User: An arginine stands out among the leucines and methionine of a helical site on a bacterial RsiG-like domain-containing protein. How does a 64-residue minibinder meet it?

Target: MTETKRRRIDRIQDEDFLVDLAAIPIDELRARRSMCDDLDVELSYYRRMLHGRMDLLAFEMRRRAGEEQQTLLEALPRILSEGGYSAVPGLPERAVPIEVPDIPSPGRRIVDRALDGDFLARLPSMEDDELRDTQAFLSEVEIEVSTQRRIVYSKLDRLQTELTRRYREGLADPGELLNKA

Starting binder: SPSPLALLDQAVEQNIAKAGQLSPKQIFERIKKKYEELLRDNKIPEEERQEMEKLFQYVKANFQ

Predicted starting complex, target first:
Amino acid sequence: MTETKRRRIDRIQDEDFLVDLAAIPIDELRARRSMCDDLDVELSYYRRMLHGRMDLLAFEMRRRAGEEQQTLLEALPRILSEGGYSAVPGLPERAVPIEVPDIPSPGRRIVDRALDGDFLARLPSMEDDELRDTQAFLSEVEIEVSTQRRIVYSKLDRLQTELTRRYREGLADPGELLNKA
Amino acid sequence: SPSPLALLDQAVEQNIAKAGQLSPKQIFERIKKKYEELLRDNKIPEEERQEMEKLFQYVKANFQ
Repeated sequence: MTETKRRRIDRIQDEDFLVDLAAIPIDELRARRSMCDDLDVELSYYRRMLHGRMDLLAFEMRRRAGEEQQTLLEALPRILSEGGYSAVPGLPERAVPIEVPDIPSPGRRIVDRALDGDFLARLPSMEDDELRDTQAFLSEVEIEVSTQRRIVYSKLDRLQTELTRRYREGLADPGELLNKA
Repeated sequence: SPSPLALLDQAVEQNIAKAGQLSPKQIFERIKKKYEELLRDNKIPEEERQEMEKLFQYVKANFQ
């Protein structure tokens, strides 16, 4: 048994997280749904930031090859706001939170390393090998975050289905089900 | 702990990424607030201050 000190994302990934949904008390069901929803927002934010950085790296590589005339800073709004961000198939898009979420991290998570500060300042001075290594690293982290998001959303969907079922059968107040995020 | 330049760099990146939700003026004001807080609350070496100023002038020119 190795479940002690586990992060919420690790707990949500357990197969027993959704065991016996119909027996879970309504308040616990809502708490689990809320946990999944918060993590989906957070993971969606991480994906957007990772894709933004990957696009900036790709831009810098093209600039060094003579394929871009703008400086990095001149292109920054286009790249970060319009970027090559790909929707995950079968998952809804989420708006970027207006308040930057505090990234709840023990300070050593791979996402924290991938999204560390001073990226805009470092990028122009990176050697070509460093650009490629960073791109590969960010891609690897993005794959992991996307995988986690699929798991979290799948469980969110099942929790929502159960909450909706309880509404239909008169076991829950629909106003509370529809307005929780 | 992150330097003031690293914190400003991060704030610029994060707020520009929200351009689909925030107006250019809102992006500028949020970054300006962070920039002024960092300058007020920290003792910053001159070289780092110059880099922060350069980054903020970019923000000012492109967002207000």

Model: That arginine, target R53, forms a salt bridge with E13 in the binder's first helix. All structures and outcomes here are predictions, with no affinity measurements behind them.

User: What happens with R to L at position 30 and Y to S at position 58? R30 hydrogen-bonds to the target's I98 backbone, while Y58 bonds to the L73 backbone and rests against L73 and L76.

Model: Predicted affinity decreases sharply, and no reliable pose emerges. Losing the aromatic ring or either hydrogen bond could be responsible. The starting binder remains the working design.

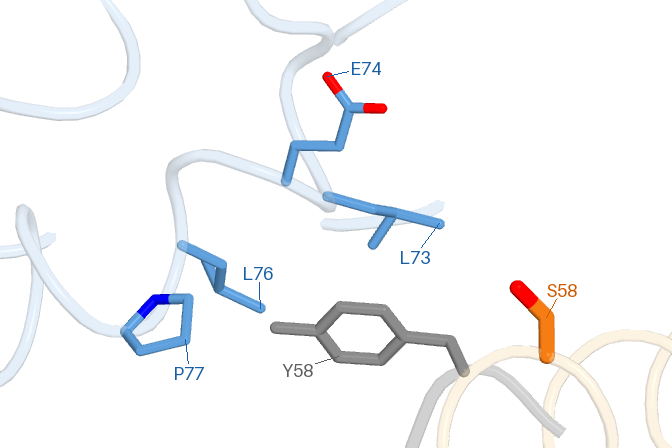
Y58S overlaid on the earlier pose near L73 and L76, with the old side chain gray, the new one orange and target residues blue. In every panel, a dashed line is a polar contact in that particular model; the description keeps to bonds found in a majority of the models.

User: How about K to L at position 18? This first-helix lysine touches target V96 and hydrogen-bonds to the backbone of P97 and I98.

Model: The swap is predicted to boost binding greatly. L18 keeps V96 and reaches target M49, which binder Q14 and A17 now also touch. Hydrophobic packing around the methionine seems to outweigh the lost bonds. This candidate becomes the working design.

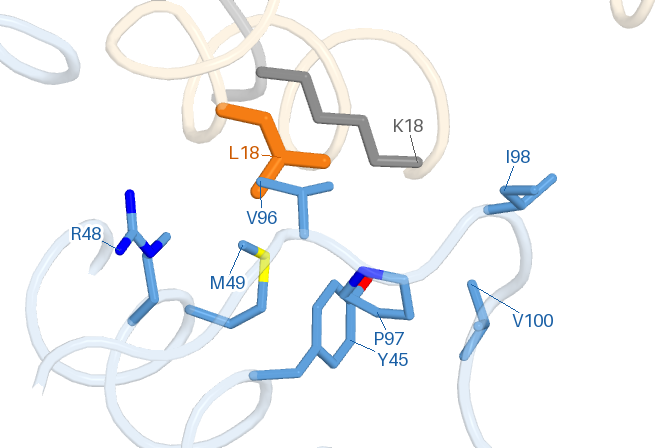
K18L with target M49, V96, P97 and I98.

User: And Q to E at position 26 with E to Q at position 51? They sit in the second and third helices, neither in steady contact with the target.

Model: The calculation strongly disfavors the pair, so it is dropped. Neither new residue engages the target, and although binder Q14 gains target V100, the contacts don't explain the loss.

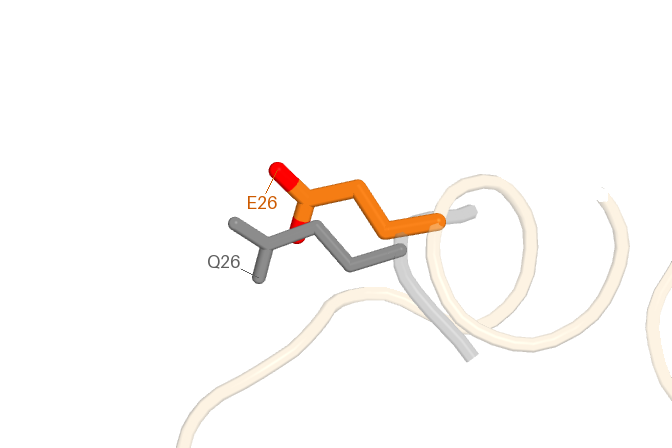
Q26E, with no target residue close enough to draw.

User: What about D to E at position 9? This first-helix aspartate touches target D118 and L120 and hydrogen-bonds to the backbone from D118 to A121.

Model: It is predicted to be very damaging, leaving the placement uncertain. The extra methylene probably carries the carboxylate past its backbone partners. D9 stays.

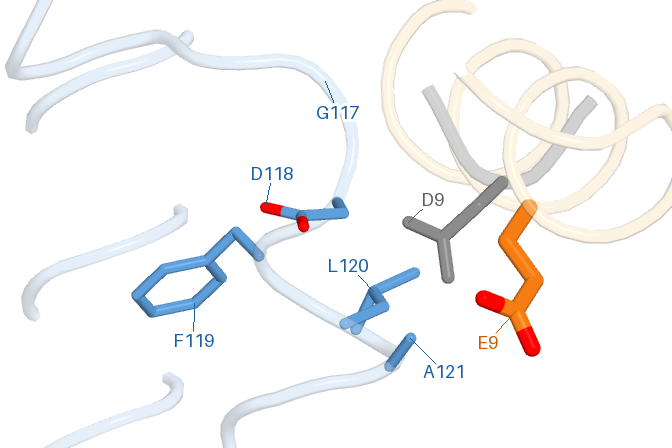
D9E beside target G117 through A121.

User: Suppose we take V to F at position 12 and E to Q at position 13. V12 touches target L120, and E13 touches F119 and L120 while pairing with R53.

Model: Predicted affinity decreases steeply, with no dependable pose, and neither swap is kept. Glutamine cannot form the salt bridge, and phenylalanine may crowd the interface.

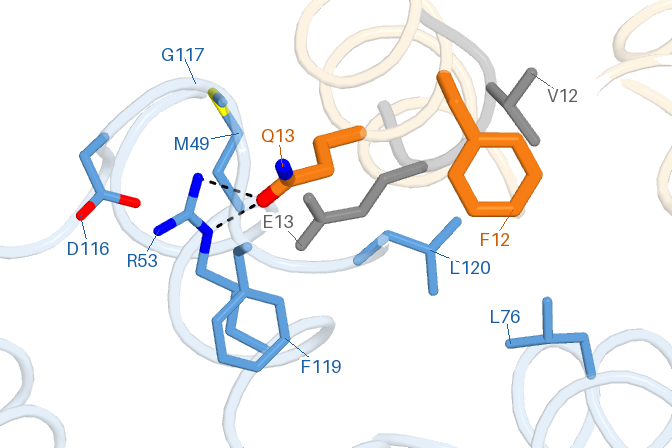
V12F and E13Q near target R53, F119 and L120.

User: What of E to K at position 13, R53's partner, with I to M at position 16, which lies against target L76 and L80?

Model: Together they are predicted to diminish binding greatly, and the pose is unresolved. Lysine would face a like charge, though methionine may contribute too. The working design stands.

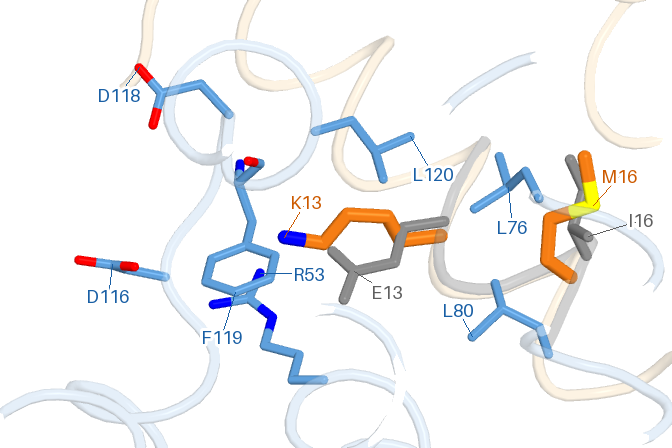
E13K and I16M overlaid on the earlier pose near target R53, L76 and L80.

User: Consider D to M at position 9 and Q to M at position 21. D9 holds the target's D118 to A121 backbone, and Q21, in a loop, touches V96 and bonds to its backbone.

Model: Predicted affinity increases substantially, making this the working design. The binder shifts: M9 nestles among target L73, L76 and L120, M21 meets V41, and Q10 hydrogen-bonds to the G117 backbone. Methionine may suit a leucine cluster that a charged glutamate would not, but neither swap can be credited alone.

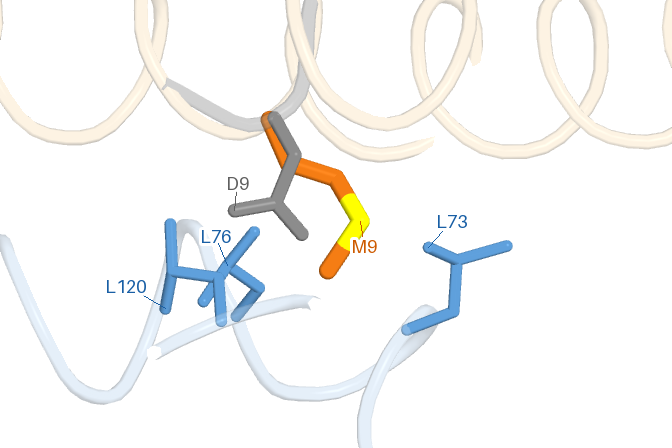
D9M among target L73, L76 and L120, with the old binder overlaid on the new pose.

User: What does E to R at position 13 do alone? E13 now touches target M49, L80 and L120 as well as bridging to R53.

Model: It is heavily disfavored by the calculation, which finds no convincing pose. This isolates position 13 and suggests that R53 needs a negative partner. E13 stays.

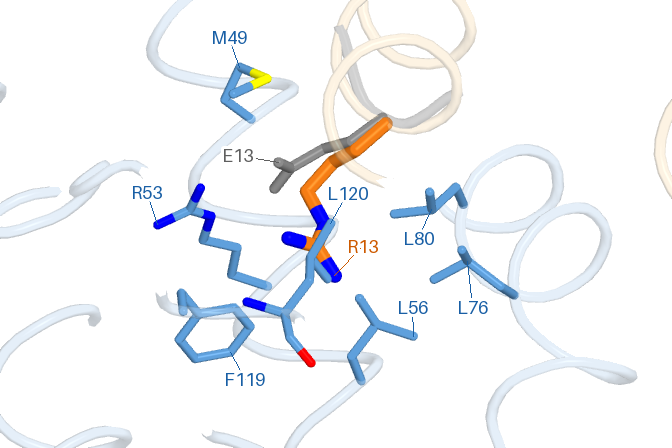
E13R overlaid on the earlier pose near target M49, R53, L80 and L120.

User: How do Q to G at position 14 and A to G at position 19 fare? Helical Q14 rests on target M49, and loop residue A19 grazes R48.

Model: A large decrease in predicted affinity rules them out. G14 only brushes M49, G19 brushes S81, and the binder shifts so that M9 loses L73 and L76. Glycine offers little packing surface and may loosen the helix.

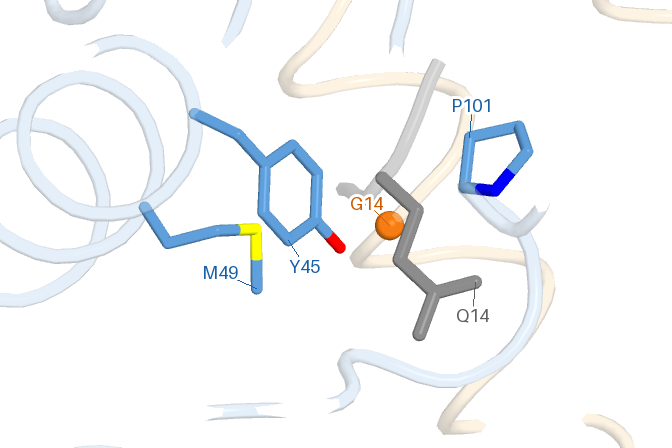
Q14G near target Y45 and M49.

User: And R to K at position 30 with V to L at position 59? R30 now just skims target P77's distant counterpart P97, and third-helix V59 sits against P77.

Model: The pair is predicted to be highly damaging and is set aside. K30 gains a salt bridge to target E99 and L59 keeps P77, but M21 loses V41 and binder N62 loses its hydrogen bond to S81. The larger leucine may nudge the third helix.

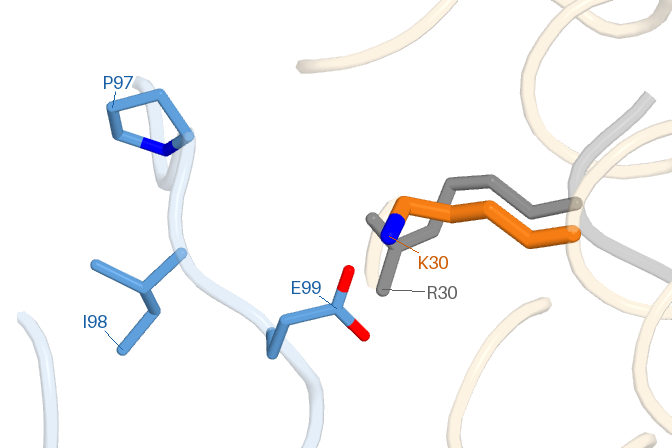
R30K near target P97, I98 and E99.

User: What about E to F at position 13, opposite target R53, with A to L at position 19, lightly touching R48?

Model: Binding is predicted to diminish markedly, with no trustworthy pose, so both are discarded. Phenylalanine could suit the nearby leucines but forfeits the salt bridge. L19's share is unclear.

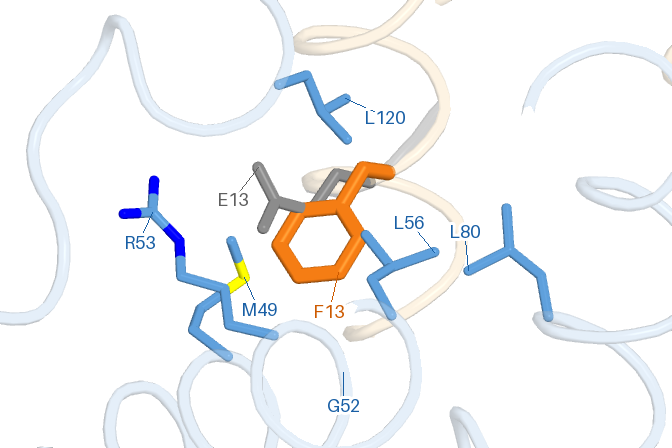
E13F near target M49, R53, L80 and L120.

User: And R to K at position 30 by itself, given its faint contact with target P97?

Model: It is predicted to be tolerated, with essentially no change, and R30 is retained. K30 makes no lasting target contact, which points to V59L, or the combination, as the cause of the earlier loss.

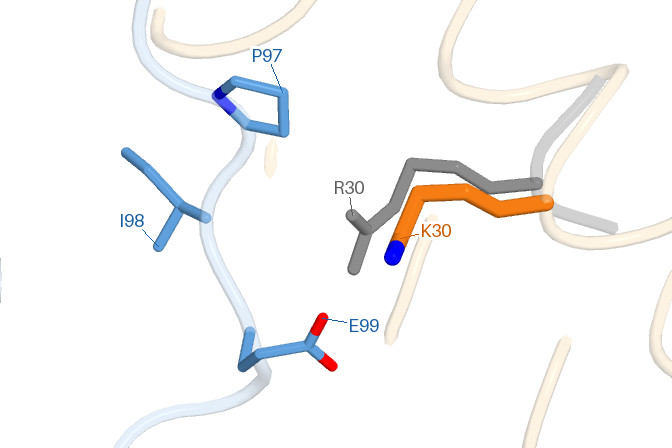
R30K alone near target P97, I98 and E99.

User: Take G to L at position 20 and V to R at position 59. Loop residue G20 skims target R48, and V59 touches P77.

Model: The calculation strongly disfavors this candidate and cannot place it reliably. The loop may need glycine's flexibility, or a long, charged arginine may fit poorly against proline. Neither swap carries forward.

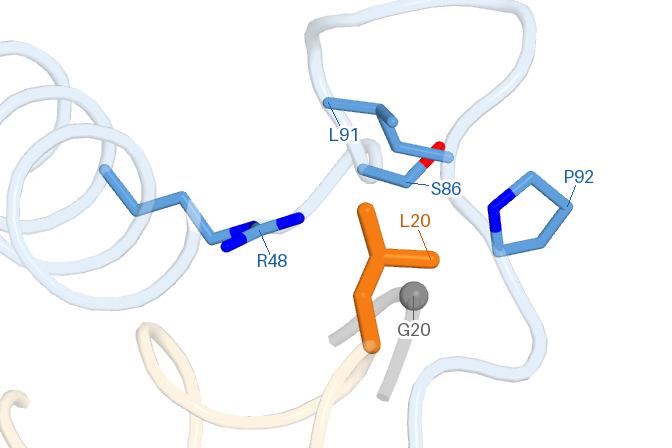
G20L near target R48, S86, L91 and P92.

User: What about I to Y at position 16, now against target P77 and L80?

Model: Predicted affinity holds about level, so I16 stays. Y16 keeps both contacts and adds S81, while E13 loses L80. There seems to be room for a ring, but no net benefit.

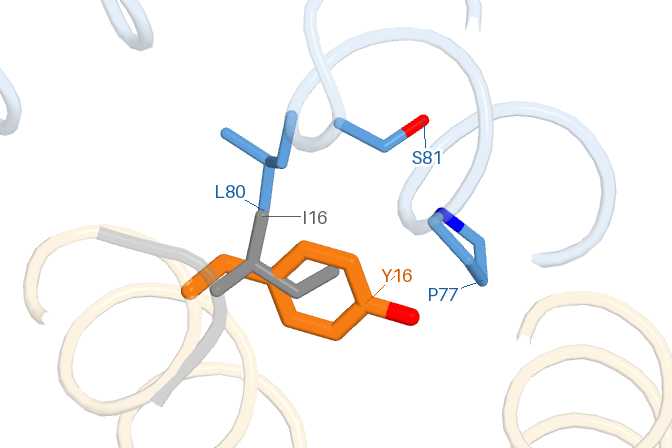
I16Y beside target P77, L80 and S81.

User: And L to F at position 5, a first-helix residue that grazes target L73?

Model: The swap is predicted to diminish binding severely, and the pose becomes uncertain. So light a contact hardly explains this, though the rigid ring may crowd the packing around L73. L5 remains.

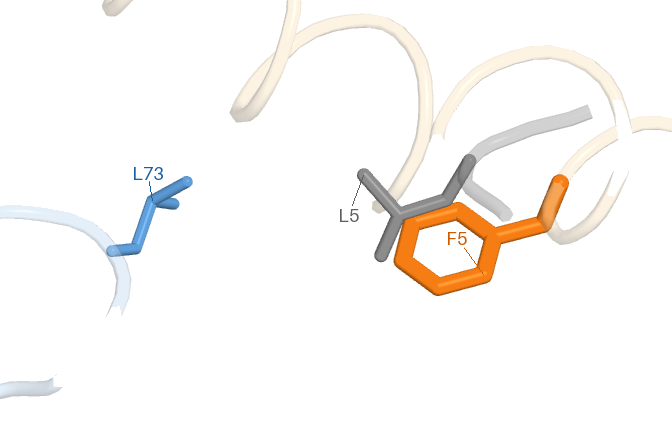
L5F beside target L73.

User: How about V to I at position 12, which now only brushes target L76 and L80?

Model: The calculation is roughly indifferent, so V12 stays. I12 touches the same leucines just as lightly, suggesting that the extra carbon fills nothing useful.

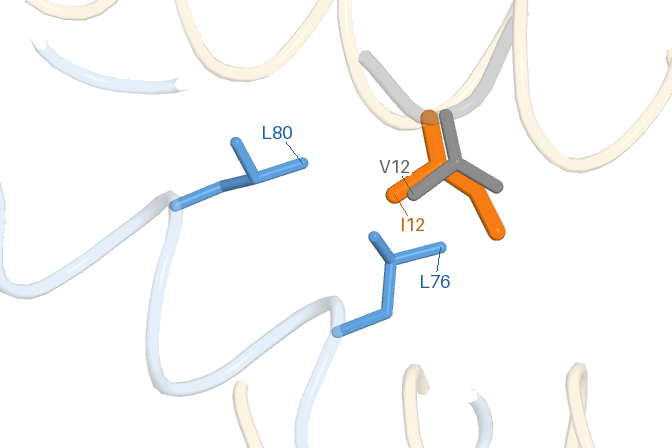
V12I near target L76 and L80.

User: Which design is best overall?

Model: The one carrying K18L, D9M and Q21M. It has a confidently modelled interface and far higher predicted affinity than the start.

Final binder: SPSPLALLMQAVEQNIALAGMLSPKQIFERIKKKYEELLRDNKIPEEERQEMEKLFQYVKANFQ

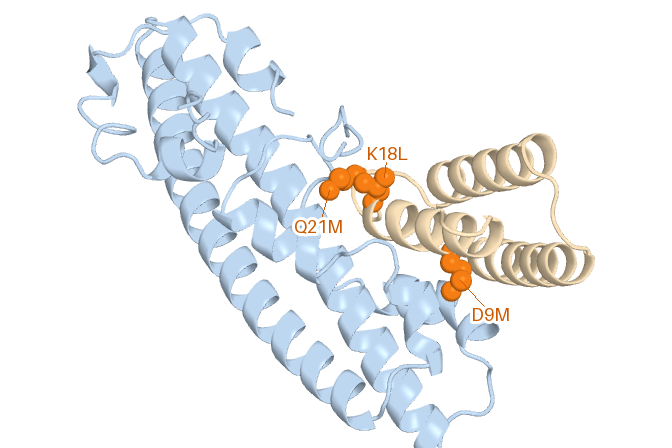
The final complex, target pale blue and binder pale orange, with side chains changed from the start as orange spheres.

User: So what does this target want from a binder?

Model: The predictions favor broad hydrophobic packing around a salt bridge from binder E13 to target R53. Flexible or branched nonpolar side chains suit the surrounding positions: M9 against L73, L76 and L120, L18 against Y45, and M21 against V41. Q14 and A17 cover M49, while isoleucine or tyrosine at 16 covers P77 and L80. From the third helix, L55 and aromatic Y58 meet L73, and Y58, compact V59 and N62 meet P77. Polar Q10 and N62 add hydrogen bonds to G117 and S81.

The predictions argue against losing the negative charge at 13, glutamate at 9 and phenylalanine at 5. Larger residues at 59 and glycines at 14 and 19 also look risky, though that evidence comes only from paired swaps.